Interviewer: The target is the endodeoxyribonuclease RusA: MGFKTYKYRLPFKPDTVNSHWIITSRGKALSKEGKQFRKDVQNYIKLYKIYRFVGEIKVRIKLFFKDKRKRDVDNYLKGILDSFNGILWNDDSQIYCLQVTKELSKDNFFEIEIEGTE

The starting design is a 72-residue minibinder: MTTKEFLEYIRRRLERAAARSGNSSETSERVYLMIEIFEKFFKRYSSSMSDEFLKDTARFVIEVAEDALKAQ

Where do they meet?

Designer: The binder's second and third helices cover a target helix bearing D40, N43, Y44, K46 and L47, along with nearby P11, F12, Y48 and F109. The loop between those binder helices reaches target D107. All structures and binding changes here are computed predictions, not laboratory measurements.

Interviewer: Each mutant is compared with the parent sequence, meaning the best design so far. Binder L33, in helix 2, has no steady target contact. Does L33T give RusA a stronger partner?

Designer: No, an equivalent one is predicted, so leucine stays. Threonine makes no lasting contact either, which probably explains the tolerance.

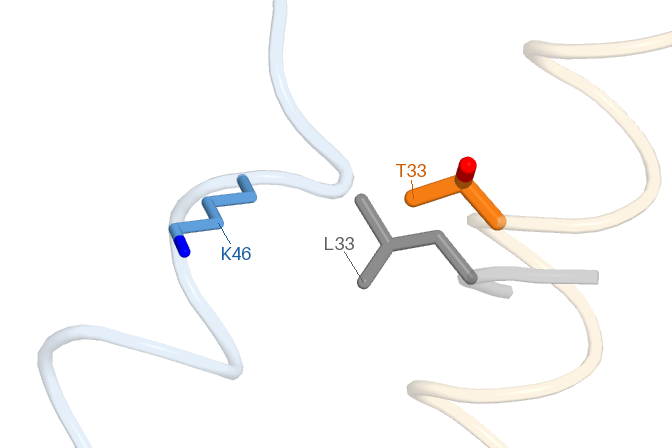
L33T near target K46, with the old side chain gray, the new one orange and target residues blue. Throughout, dashed lines are the polar contacts of just the one model drawn; the text follows the consensus of the predictions, so the two can differ.

Interviewer: Binder I37, in helix 2, rests against target N43, K46 and L47. Is the I37S mutant expected to bind less well?

Designer: Yes, weaker binding is predicted, and the mutant has no reliable placement on the target. Small, polar serine probably cannot fill the space where isoleucine meets those side chains.

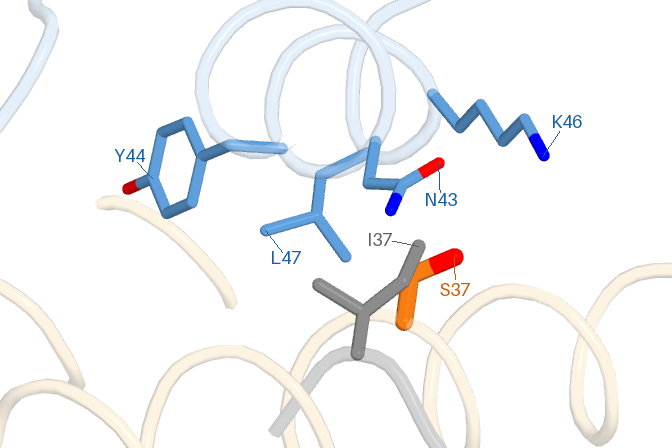
I37S with target N43, Y44, K46 and L47.

Interviewer: Binder Y45, also in helix 2, touches target F12 and D40 and hydrogen-bonds to D40. Does Y45I improve or worsen binding?

Designer: It worsens predicted binding. Isoleucine lies against target P11 and F12 but loses D40. Tyrosine seems to suit this spot by offering both a ring for packing and a hydroxyl for the carboxylate.

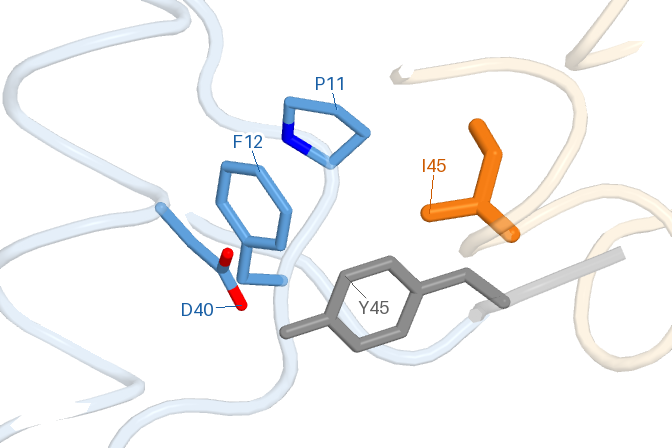
Y45I with target P11, F12 and D40.

Interviewer: In helix 3, binder F53 nestles against target P11, D107 and F109. Is the F53R mutant a better binder than the parent sequence?

Designer: No, it is predicted to be far poorer, with no dependable bound arrangement. The proline and phenylalanine there likely favor a nonpolar ring over a charge, even with an aspartate nearby.

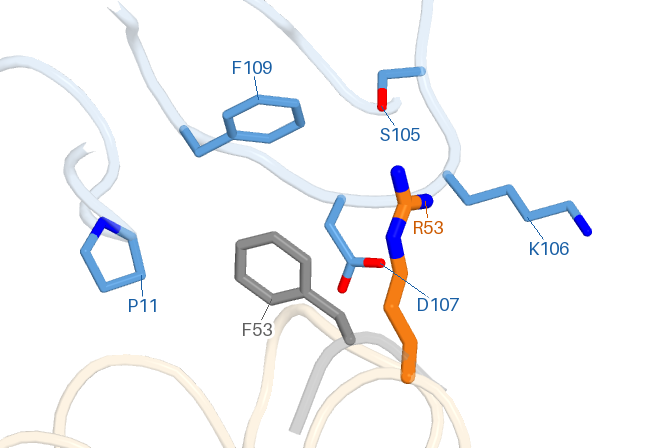
F53R laid onto the parent's pose, with target P11, S105, K106, D107 and F109.

Interviewer: Binder R44, in helix 2, touches target Q36 and forms a salt bridge with D40. Does R44E make a stronger partner?

Designer: Yes, a stronger one in the prediction, and R44E joins the parent sequence. The local chemistry doesn't explain this, since glutamate puts a like charge near target D40. Elsewhere, binder R30 gains a hydrogen bond to the target's L47 backbone and binder L33 meets target K46, while binder F41 loses target Y44 and binder M49 loses target P11. The binder may settle into a more favorable position overall.

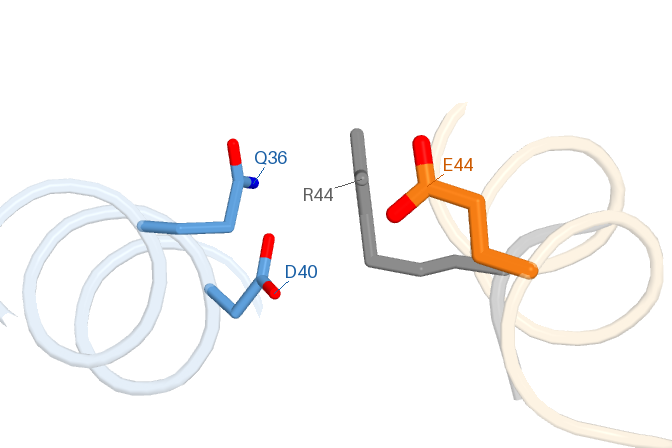
R44E with target Q36 and D40.

Interviewer: Binder D56, in helix 3, makes no consistent target contact. Would you expect D56L to bind less well?

Designer: Yes, far weaker binding is expected, and the mutant cannot be placed with confidence. The contacts offer no explanation. Perhaps the aspartate supports the binder's own structure, or its charge complements nearby target R9.

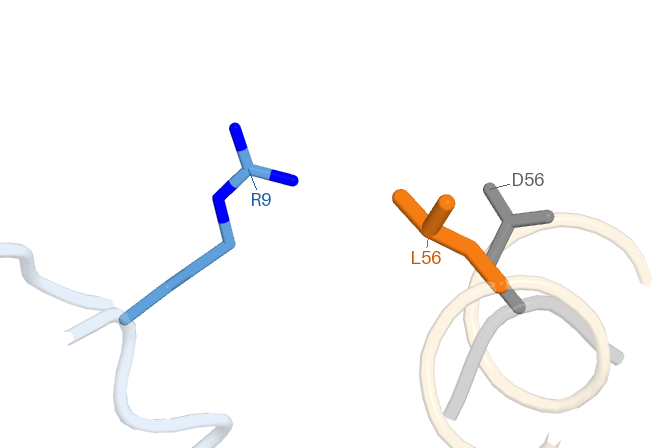
D56L with target R9.

Interviewer: Binder V64, further along helix 3, only grazes target L47. Does V64F help or hurt?

Designer: It hurts predicted binding greatly, leaving no trustworthy pose. The larger ring may be hard to accommodate in this parent sequence.

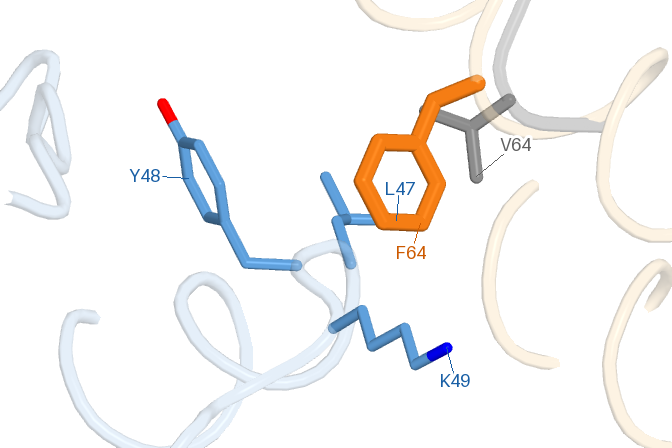
V64F laid onto the parent's pose, with target L47, Y48 and K49.

Interviewer: Binder V61, in the same helix, now just brushes target L47. Is the V61I mutant the better binder?

Designer: Yes, it is predicted to be, so the parent sequence becomes R44E+V61I. Isoleucine still only brushes target L47, but binder T57 regains the contact with target P11 that it has in the starting design. The extra carbon may adjust how the helix sits.

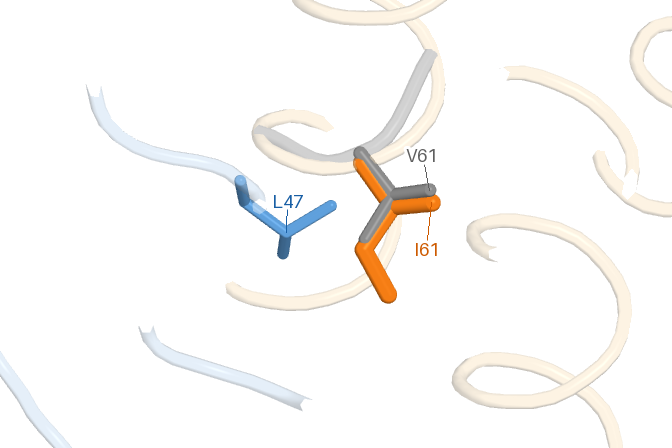
V61I with target L47.

Interviewer: With binder T57 in helix 3 lying against target P11, does T57I give RusA a stronger partner?

Designer: No, a weaker one is predicted, although isoleucine keeps that contact and binder E52 gains a salt bridge with target K106. Those contacts don't account for the decline. Threonine's smaller size or its hydroxyl may fit better beside target R9.

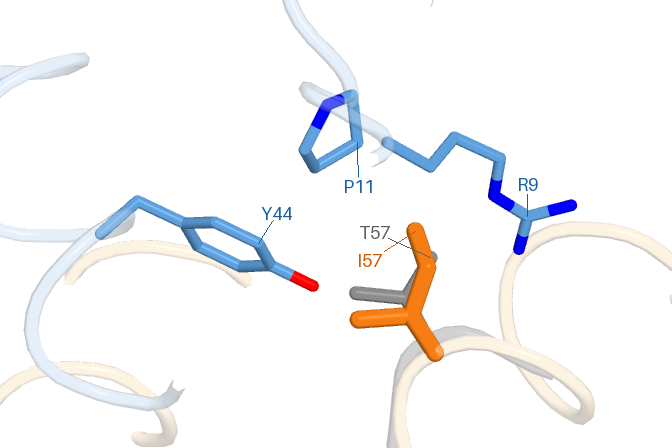
T57I with target R9, P11 and Y44.

Interviewer: Binder F60, in helix 3, sits against target Y44, L47 and Y48. Is the F60A mutant expected to bind less well than the parent sequence?

Designer: Yes, much weaker binding is predicted. Alanine holds no steady target contact. Binder V64 picks up target Y48, but binder R30 loses a hydrogen bond to the target's K46 backbone. Removing the ring probably leaves a hydrophobic patch poorly covered.

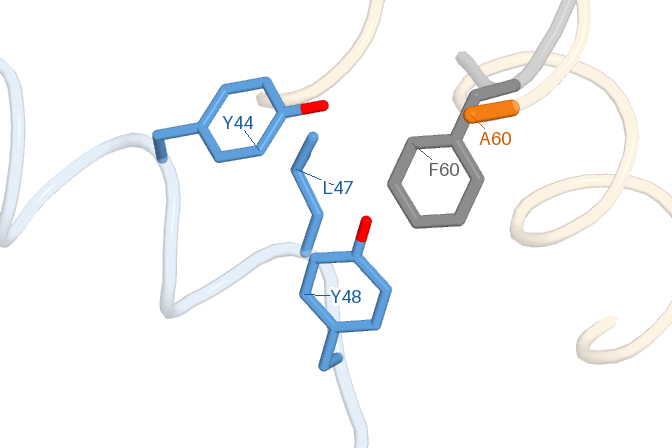
F60A with target Y44, L47 and Y48.

Interviewer: Does F60L, at that same patch, improve or worsen binding?

Designer: It sharply worsens modelled binding. Leucine only skims target R9 and Y48. Binder V64 again reaches target Y48, but binder L33 and T57 lose target K46 and P11, respectively. Hydrophobicity alone seems insufficient, as branched leucine cannot reproduce a flat ring.

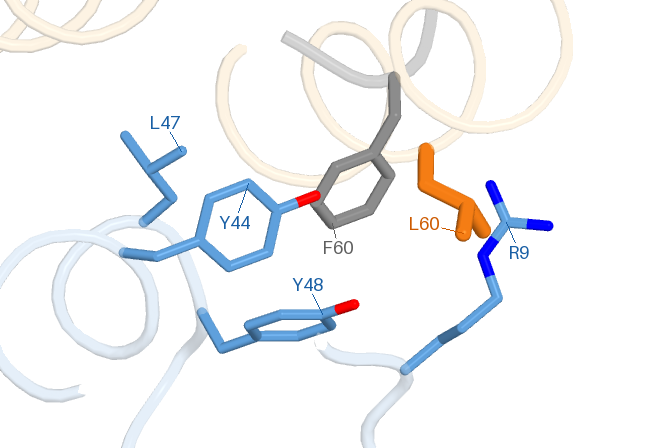
F60L with target R9, Y44, L47 and Y48.

Interviewer: F60M puts a flexible chain in place of that ring. Is this mutant a better binder?

Designer: No, it is computed to be far poorer. Methionine reaches target Y44 and Y48 but misses L47. It probably lacks the breadth and rigidity to span the patch.

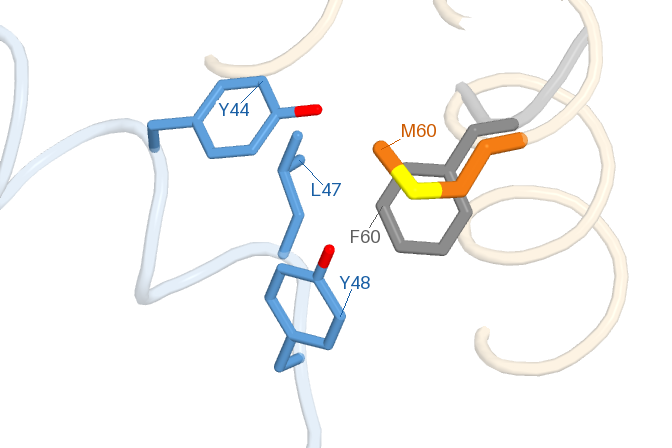
F60M with target Y44, L47 and Y48.

Interviewer: Binder F53 now contacts target R9 as well as P11, D107 and F109. Does F53E make a stronger partner?

Designer: No, a far weaker one is predicted, with no convincing docked position. Glutamate might pair with target R9, but it removes the ring and brings negative charge toward D107. Since arginine also fares badly, lost nonpolar packing is the likely common cause.

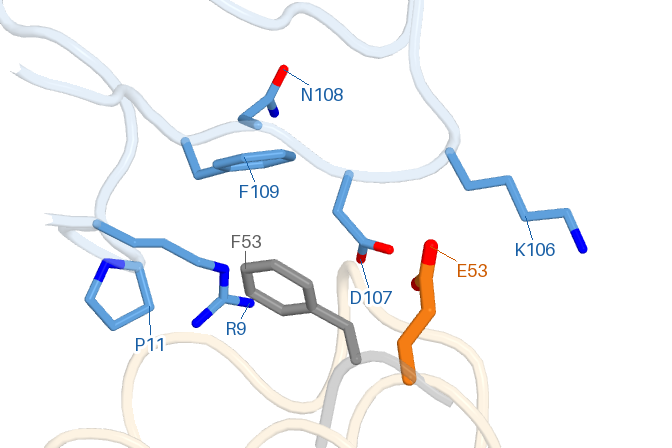
F53E laid onto the parent's pose, with target R9, P11, K106, D107, N108 and F109.

Interviewer: F60Y adds a hydroxyl to the binder ring facing target Y44, L47 and Y48. Would you expect it to bind less well?

Designer: Yes, far weaker binding is expected. Tyrosine keeps the same neighbors, though binder R30 loses its hydrogen bond to the target's K46 backbone. That hardly explains so large a drop. The hydroxyl may crowd the site or be buried without a partner.

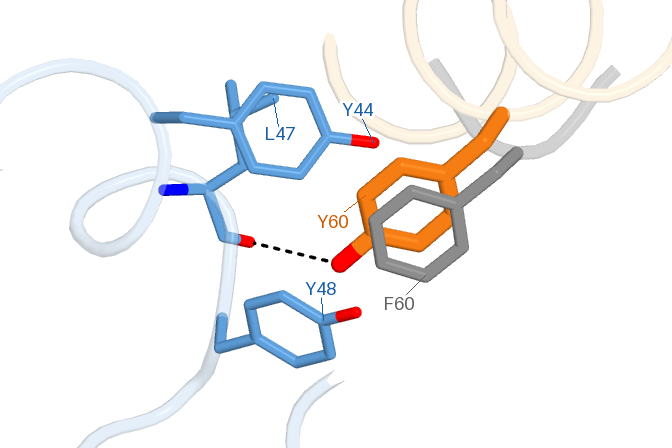
F60Y with target Y44, L47 and Y48.

Interviewer: Binder M34, in helix 2, leans on target L47. Does M34A improve or worsen binding?

Designer: It improves predicted binding, and the replacement is carried forward. Alanine scarcely reaches target L47, but binder L33 now settles against it. Trimming the long methionine may let the neighboring side chains fit more closely.

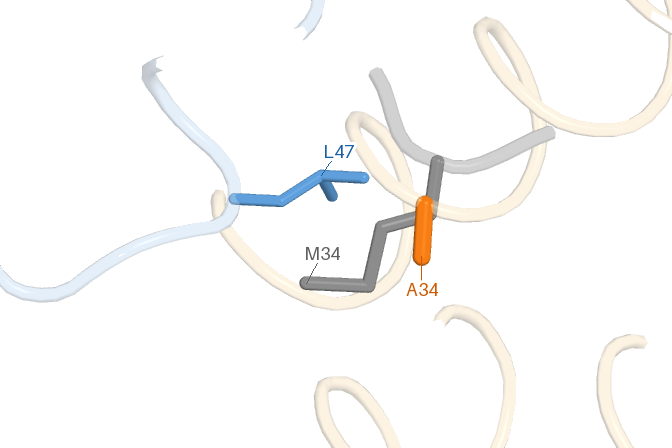
M34A with target L47.

Interviewer: In this parent sequence, binder V64 in helix 3 rests against target L47. Is the V64F mutant a better binder here?

Designer: No, they are predicted to be on par, so valine stays. Phenylalanine keeps target L47, while binder L33 loses it and binder R30 loses its hydrogen bonds to the target's K46 and L47 backbone. The same replacement is very costly before V61I and M34A. They may make room for the ring, though neither can be credited alone.

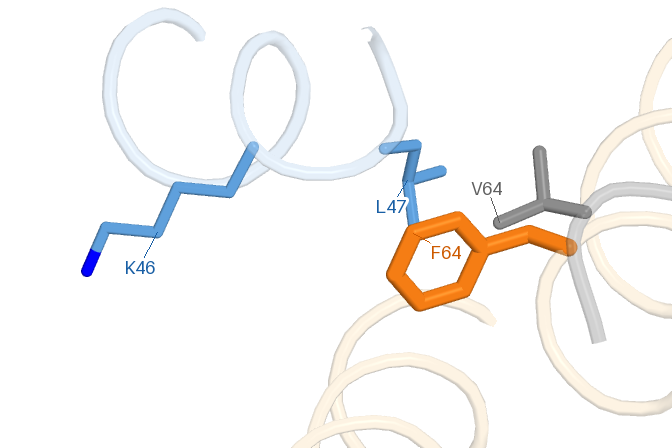
V64F with target K46 and L47.

Interviewer: Which design is best overall?

Designer: M34A+R44E+V61I, which has a confidently modelled interface and is predicted to bind far better than the start. Its sequence is: MTTKEFLEYIRRRLERAAARSGNSSETSERVYLAIEIFEKFFKEYSSSMSDEFLKDTARFIIEVAEDALKAQ

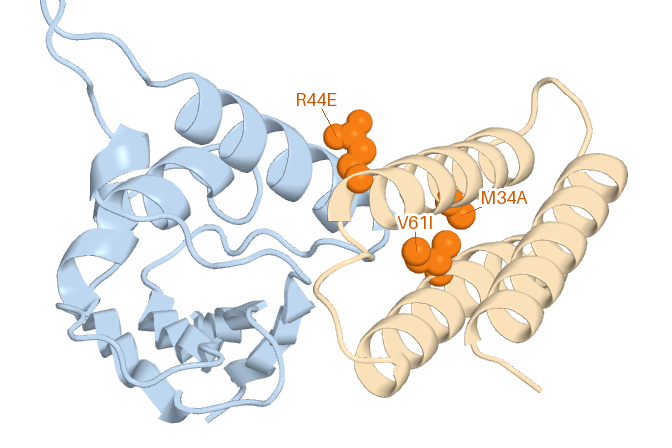
The final complex, with the target pale blue, the binder pale orange and the side chains of M34A+R44E+V61I as orange spheres.

Interviewer: What does this target want from a binder?

Designer: The predictions favor phenylalanine at binder position 53, against target R9, P11, D107 and F109, and at 60, against target Y44, L47 and Y48. They also favor nonpolar bulk at binder I37, and tyrosine at 45 to meet target F12 and D40. Binder L33, F41 and V64 complete the packing.

Polar contacts surround that core in the final model. Binder R30 bonds to the target's K46 and L47 backbone, binder K40 to target D40, binder S48 to target K66, binder S50 to target D107, and binder T57 to target R9. Of these, only position 57 is varied, with threonine preferred to isoleucine.

The predicted gains come from the margins of the binder's interface: alanine at 34, glutamate at 44 and isoleucine at 61. The predictions argue against charge at 53, serine at 37, isoleucine at 45, leucine at 56 and even conservative replacements at 60. A large ring at 64 is neutral at best, and its cost depends on the surrounding sequence.